Mutations in a minibinder against a Clostridium carboxymuconolactone decarboxylase family protein

The starting design is a helical minibinder of 94 residues that meets its target, a Clostridium carboxymuconolactone decarboxylase family protein, through its third, fourth and fifth helices and nearby loops. All structures and outcomes described here are model predictions, not experimental results.

Target: MKSHDNMLNYYKEELKWNPPFADVLSKYSPKGLEGYLTMRESVEEGHLPKKTRELIFTILDSLDDEVTGAKAHAVAAIEAGLTMEELVEAFMIVTMVKGINVLCKSGIEAINAAESRYKEMSTVTESSK

Starting design: GLSEEEIEELIELLGDALAFAVKNGDEELADKVVEIAAENLDAKEAIRMFGRAYSQAEDRDERKEVLKYLSKAADKYAAEKGDYELYRIAAMLF

Predicted complex (target, then binder):
């Protein structure tokens, strides 16, 4: 069984989530599905630090106003060592090119979720002294 | 606490209730579903409840609404329980 078959099985069997593309690609473009899953694997095993990869996902989801993904990836970026200053700076770059509405919609929600996680991690670190 | 059978019944009930609330634009019911989930379900059980509602969505708008409530639940689990597992699962899914 290929490693990315394990990913789809995990979604369907453990999480009870069937990605919308899985059935249609399995049926009509199985090589396309394999290529897509191989591409995902290459990025997950790639050269970008995890914090950088998660920041890119945060920005891409924010551009599409996909708030759930934007928040989840922003939290993951903080857990991987991104700073709040780096996160906000990335949104300032987006604002310069795409306008402030990205920040006003999904961006601020992603930043708020990230900040909550950052504060919790800082509190735990202080308590462990 | 709840037995495994009671948890399974709650997942089904809450999932169906959320799907109904989303379909009818009933924000109060949807918020109540999230509240009950946070009180009784861990993150993996909650994601199964959201998955059940997601599978019942008939179009992109209903799917987006289910995900909005997953996002609210992730906030609630983090704020009230210190539990970030819903965020981690969401990052894996999306």
């Amino acid at each position: 069984m290929k490693s990315h078959d394990n990913m789809l099985n995990y979604y369907k069997e453990e999480l009870k989530w069937n990605p919308p593309f899985a059935d249609v690609l399995s049926k009509y473009s199985p090589k396309g599905l394999e290529g897509y899953l191989t591409m995902r694997e290459s990025v997950e095993e790639g050269h970008l630090p995890k914090k950088t990869r998660e920041l890119i996902f945060t920005i891409l989801d924010s551009l599409d106003d996909e708030v759930t993904g934007a928040k989840a990836h922003a939290v993951a970026a903080i857990e991987a060592g991104l700073t709040m200053e780096e996160l906000v700076e990335a949104f300032m770059i987006v604002t310069m090119v795409k306008g402030i509405n990205v920040l006003c919609k999904s961006g601020i929600e992603a930043i708020n979720a990230a900040e909550s996680r950052y504060k919790e991690m800082s509190t735990v670190t202080e308590s462990s002294k | 606490g709840l037995s495994e059978e009671e948890i399974e019944e709650l997942i089904e009930l809450l999932g169906d209730a959320l799907a109904f609330a989303v379909k009818n634009g009933d924000e109060e019911l949807a918020d109540k579903v999230v509240e009950i989930a946070a009180e009784n379900l861990d993150a993996k059980e909650a994601i199964r409840m959201f998955g059940r509602a997601y599978s019942q969505a008939e179009d992109r708008d209903e799917r987006k609404e289910v995900l909005k409530y997953l996002s609210k639940a992730a906030d609630k689990y983090a704020a009230e329980k210190g539990d970030y597992e819903l965020y981690r699962i969401a990052a894996m899914l999306f």

Binder residues Ile47, Phe50, Tyr54, Leu67, Leu93 and Phe94 gather around Trp17 in a target loop. The fourth and fifth helices lie against target Thr68, Lys71 and Ala72, while binder Asp75 and Arg88 form salt bridges with target Lys71 and Glu79, respectively. Each mutant alters the binder and is compared with the current lead, initially the starting design.

The first mutant, K64R, replaces a lysine that only grazes target Asp65. The predicted verdict is neutral for binding. Arginine keeps both the positive charge and the marginal contact.

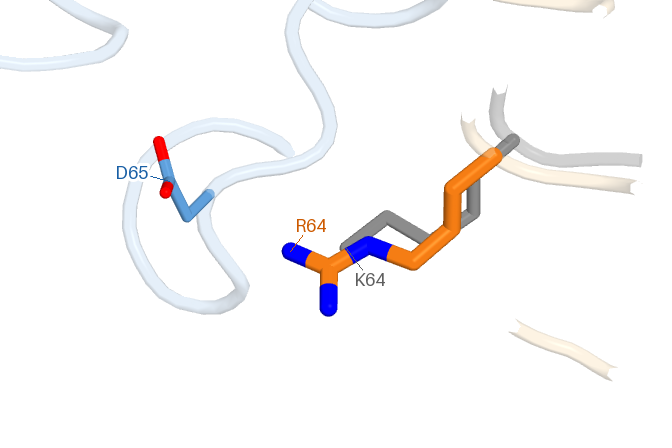
K64R beside target Asp65, with the old side chain gray, the new one orange and target residues blue. Throughout, dashed lines are the polar contacts of just the one model drawn; the text goes by what most predictions agree on, which may be fewer bonds.

F50I/Y84S/R88D changes Phe50, which rests on target Trp17; Tyr84, which lies against target Arg117 and Glu120 and hydrogen-bonds to the latter; and Arg88, the partner of target Glu79. Predicted affinity decreases, and no reliable pose emerges. Losing two rings and placing an acid near Glu79 could each contribute.

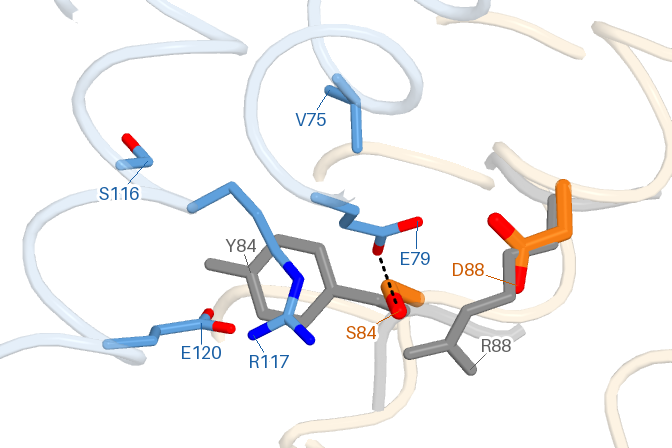
Y84S/R88D with target Val75, Glu79, Ser116, Arg117 and Glu120.

A91F enlarges an alanine that touches target Ala72. The modelled association is weaker than in the current lead. The ring meets target His73 instead, and binder Leu67 loses target Trp17, suggesting that the bulk shifts the interface despite some new contacts elsewhere.

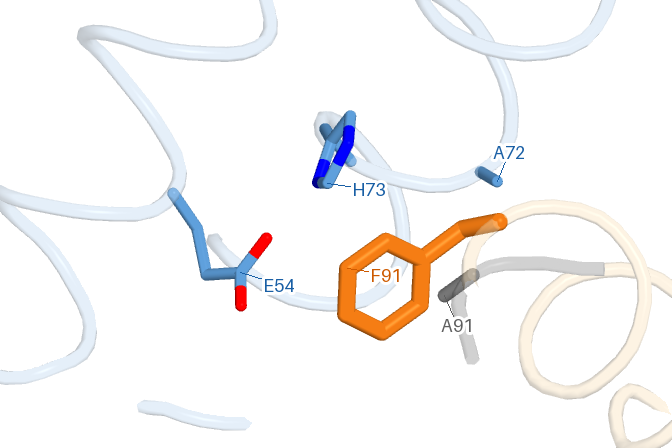
A91F with target Glu54, Ala72 and His73.

Y84E alone replaces the tyrosine lying against target Arg117 and Glu120. Predicted binding appears greatly diminished, and the binder cannot be placed with confidence. Glutamate might be expected to pair with Arg117, but probably cannot replace the ring's broad packing surface.

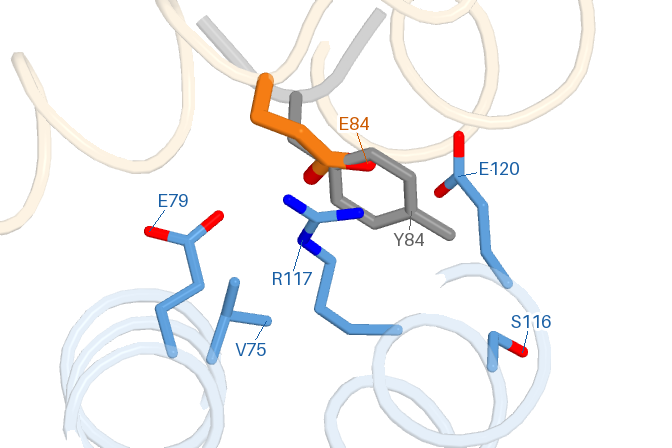
Y84E with target Val75, Glu79, Ser116, Arg117 and Glu120.

F94Y adds a hydroxyl to the terminal phenylalanine, which contacts target Trp17 and Thr68. The computed hold on the target loosens. Without a dependable pose the cause is uncertain, although burying a polar group could be costly.

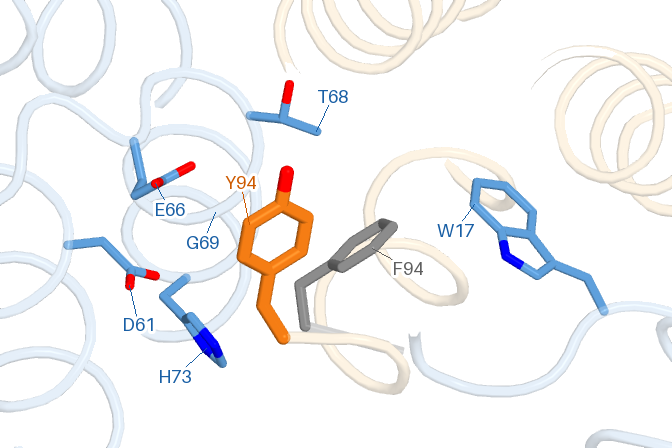
F94Y with target Trp17, Asp61, Thr68 and neighboring residues.

M92G removes a side chain resting on target Tyr10, at a position with a backbone hydrogen bond to target Tyr11. The mutation is predicted to be neutral. Gly92 makes backbone hydrogen bonds with target Tyr11 and Arg40, which may offset the lost packing.

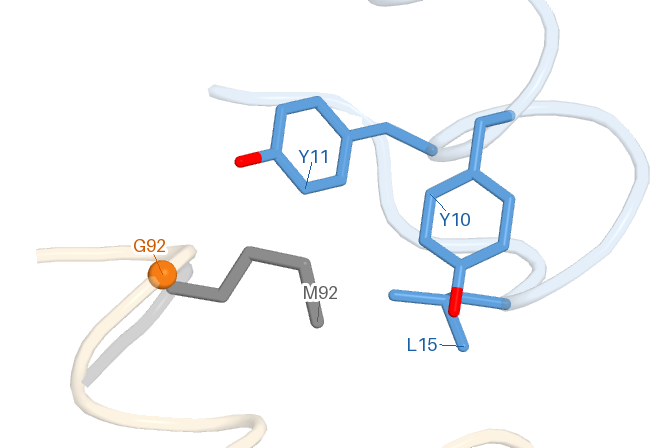
M92G with target Tyr10, Tyr11 and Leu15.

S71L/Y84K replaces Ser71, which touches target Thr68 and hydrogen-bonds to target Lys71, together with Tyr84, the ring against target Arg117 and Glu120. Computed affinity falls sharply, leaving no trustworthy pose. Either mutation may be responsible, but Tyr84 has now been replaced by neutral, acidic and basic residues in unfavorable mutants, pointing to a need for the ring.

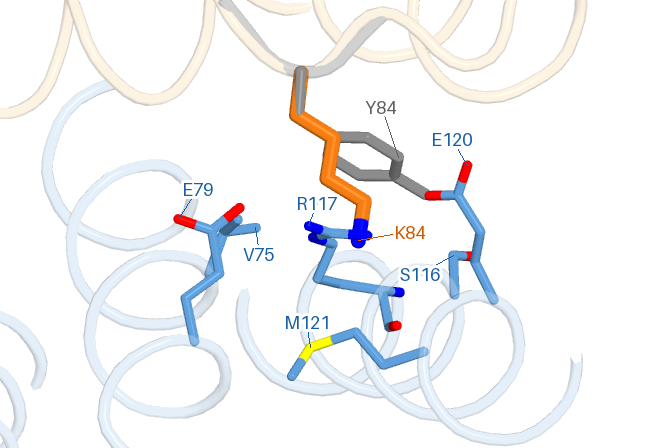
Y84K laid onto the earlier design's pose, with target Glu79, Arg117, Glu120 and neighbors.

A90I enlarges an alanine that scarcely reaches target Thr68 and Ala72. The predicted association is stronger, and this mutant becomes the current lead. Ile90 sits against both residues, probably filling spare room with hydrophobic surface, even though binder Leu70 and Phe94 give up Thr68.

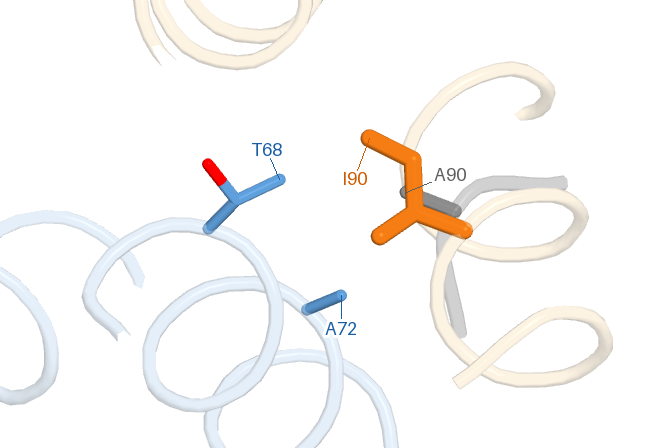
A90I with target Thr68 and Ala72.

K44L/Y87I/L93K changes Lys44, lightly touching target Tyr10 and Glu14; Tyr87, against target Lys71, Ala72 and Val75; and Leu93, against target Tyr11, Leu15 and Trp17. Modelled binding appears diminished. Leu44 has no lasting contact, Ile87 loses Lys71, and Lys93 retains only Leu15. Reduced packing is a plausible cause, though no single mutation can be blamed.

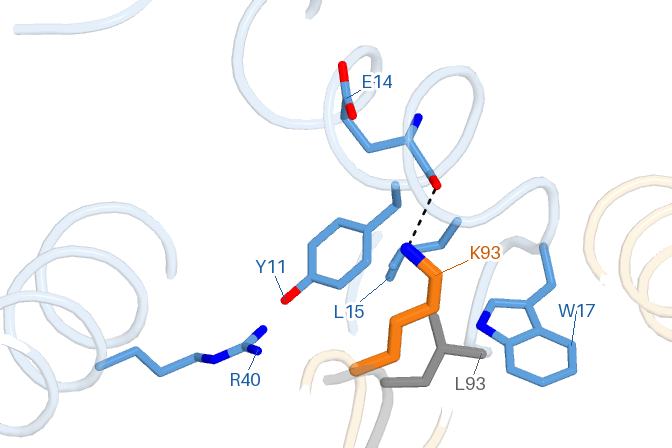
L93K with target Tyr11, Glu14, Leu15, Trp17 and Arg40.

A17I/L41F/R63K alters three binder residues that make no consistent contact with the target. The predicted hold is essentially unchanged. The replacements also stay unengaged, which likely explains the tolerance.

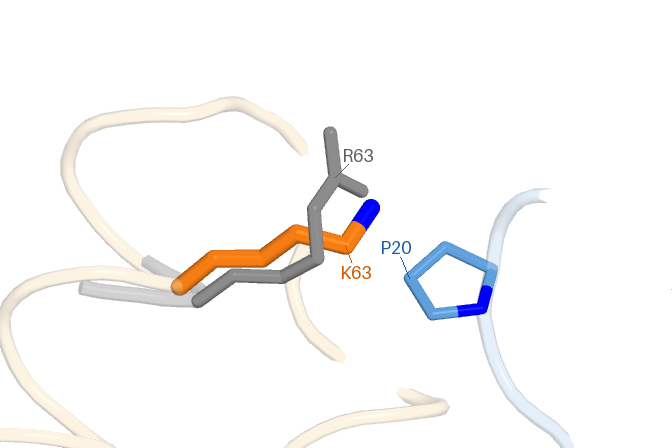
R63K near target Pro20.

M92Y replaces the methionine that touches target Tyr10 and bonds through the backbone to target Tyr11. The computed verdict is neutral. Tyr92 spreads over target Met7, Tyr10 and Tyr11, with a backbone hydrogen bond to target Arg40. As with glycine, side-chain size seems to matter little in this setting.

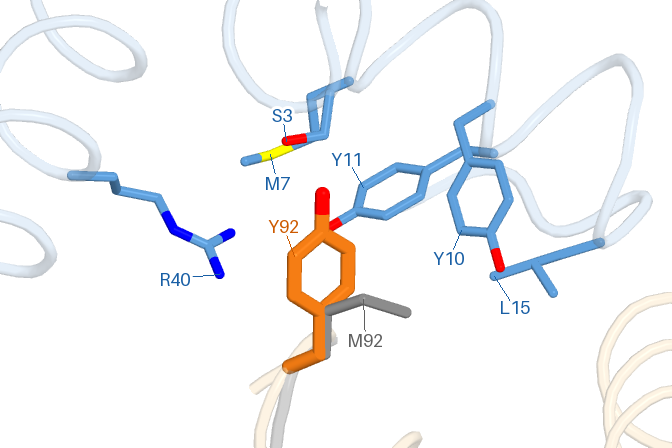
M92Y with target Met7, Tyr10, Tyr11, Arg40 and neighbors.

I47F replaces an isoleucine that contacts target Leu15 and Trp17, with a backbone hydrogen bond to the latter. Predicted affinity increases, and the mutation is carried forward. Phe47 also reaches target Tyr11, so the ring probably fills this hydrophobic patch more completely. Binder Glu8 and Lys44 gain salt bridges with target Lys16 and Glu14, respectively, while binder Phe94 leaves Trp17.

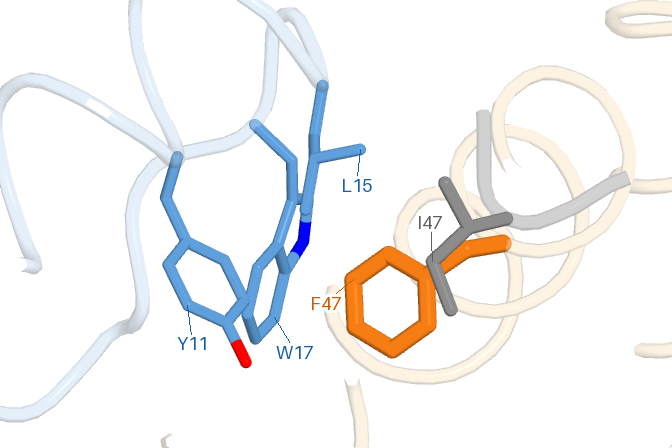
I47F with target Tyr11, Leu15 and Trp17.

L93P replaces a leucine now touching target Met7, Tyr11, Trp17 and Pro19. The modelled association is weaker than in the current lead. Pro93 contacts only target Met7 and Arg40, and binder Phe47 loses Tyr11. In this background, the short, rigid residue seems to leave the aromatic patch less well covered.

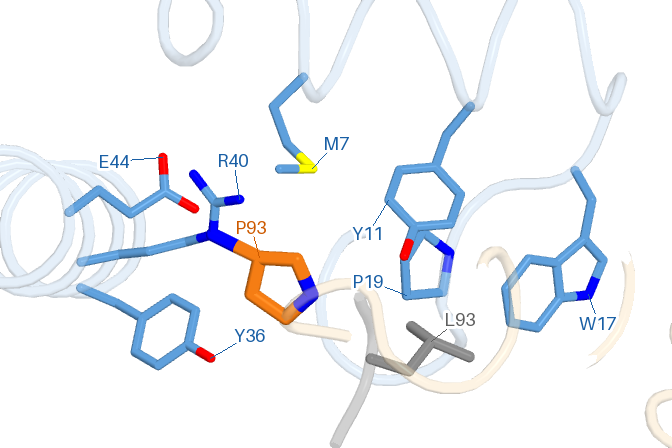
L93P with target Met7, Tyr11, Trp17, Pro19, Arg40 and neighbors.

Y87F/I89L changes Tyr87, against target Lys71, Ala72 and Val75, and Ile89, against target Tyr11 and Leu15. Predicted binding appears enhanced, making this the current lead. Phe87 keeps the same partners without the hydroxyl, while Leu89 keeps Leu15 and a backbone hydrogen bond to Tyr11. Elsewhere, binder Phe47 gains a backbone hydrogen bond to target Trp17, and binder Leu70 settles against that residue. A subtle reseating may explain the gain, which cannot be assigned to either mutation.

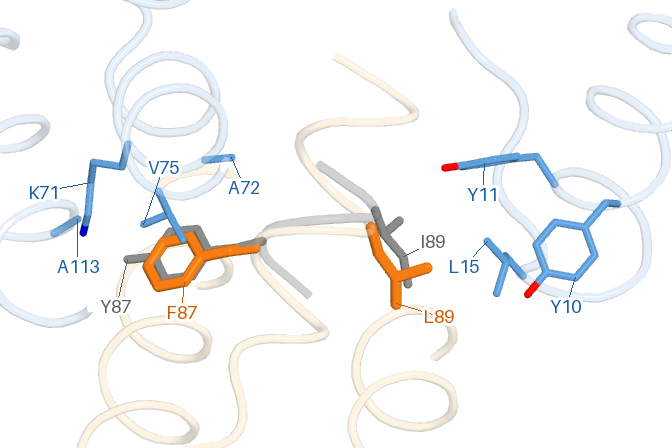
Y87F/I89L with target Tyr11, Leu15, Lys71, Ala72, Val75 and neighbors.

L93P is next made in this lead, where Leu93 touches target Tyr11, Trp17 and Pro19. The computed hold loosens. Pro93 exchanges those partners for target Met7 and a backbone hydrogen bond to target Arg40, and binder Phe94 loses Trp17. Poorer coverage of the aromatic patch is again the likely cause.

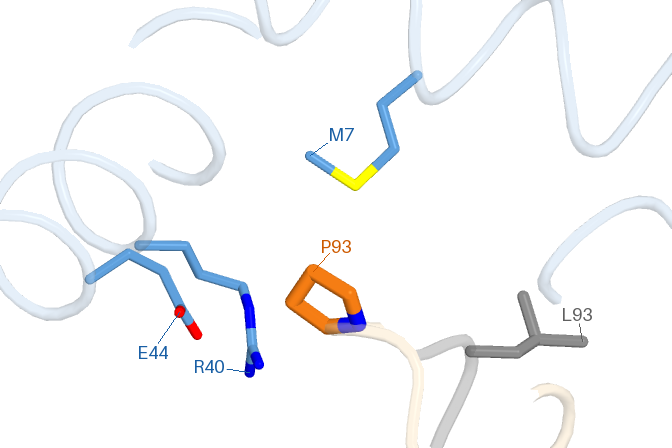
L93P with target Met7, Arg40 and Glu44, the old binder laid onto the new pose.

S55Q/M92Y/L93P changes Ser55, which has no regular target partner; Met92, which touches target Tyr11 and bonds through the backbone to target Arg40; and Leu93, against target Tyr11, Trp17 and Pro19. The combination is predicted to stabilize binding and becomes the current lead. Gln55 hydrogen-bonds to the backbone of target Lys16. Tyr92 nestles among target Met7, Leu8, Tyr11, Pro19 and Arg40 and hydrogen-bonds to target His4, while Pro93 retains Tyr11 and Pro19. Proline may orient the tyrosine to cover surface that proline alone leaves open, but S55Q is not tested separately and could also account for the gain.

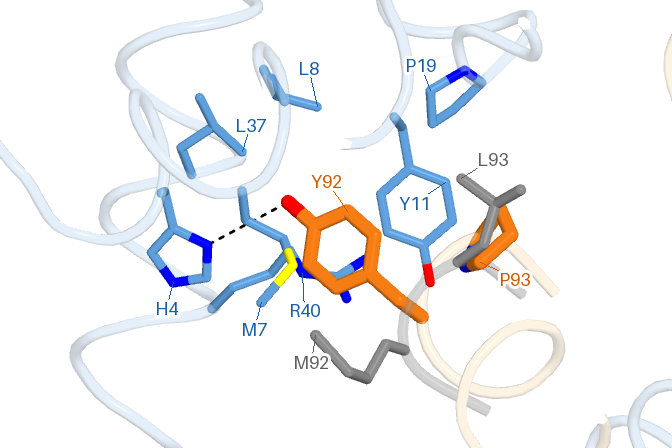
M92Y/L93P with target His4, Met7, Leu8, Tyr11, Pro19, Leu37 and Arg40.

R48I/F50L replaces Arg48, against target Leu15 and Lys16, and Phe50, against target Trp17. Predicted affinity is maintained, and the lead stays as it is. Both replacements keep the same partners, suggesting that aliphatic packing suffices here.

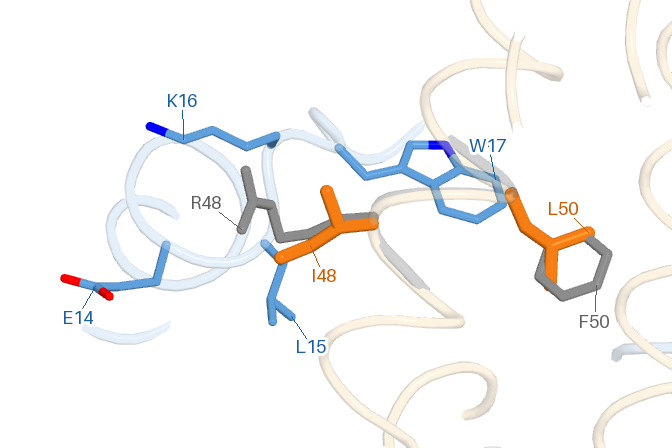
R48I/F50L with target Glu14, Leu15, Lys16 and Trp17.

The best design overall carries I47F/S55Q/Y87F/I89L/A90I/M92Y/L93P. It has a confidently modelled interface and is predicted to bind far better than the starting design.

Final design: GLSEEEIEELIELLGDALAFAVKNGDEELADKVVEIAAENLDAKEAFRMFGRAYQQAEDRDERKEVLKYLSKAADKYAAEKGDYELFRLIAYPF

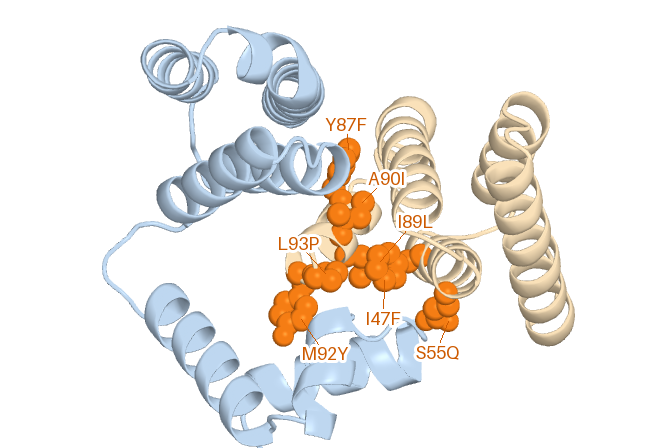
The whole final complex, with the target pale blue, the binder pale orange and side chains that differ from the start as orange spheres.

The predictions favor a binder that covers target Tyr11, Leu15 and Trp17 with hydrophobic side chains, notably phenylalanine at binder position 47, supported by positions 50, 54, 67, 70 and 94. Against target Thr68, Lys71, Ala72 and Val75, they favor isoleucine at binder position 90, a ring at 87 (phenylalanine, introduced together with Leu89) and a small residue at 91. Binder Tyr84 is best kept against target Arg117 and Glu120. Binder Ser71, Asp75 and Arg88 supply polar contacts throughout, although their individual value is untested. Gln55, Tyr92 and Pro93 are favored as a set. The predictions argue against removing the ring at 84, adding a bulky ring at 91 or a hydroxyl at 94, and introducing proline at 93 by itself.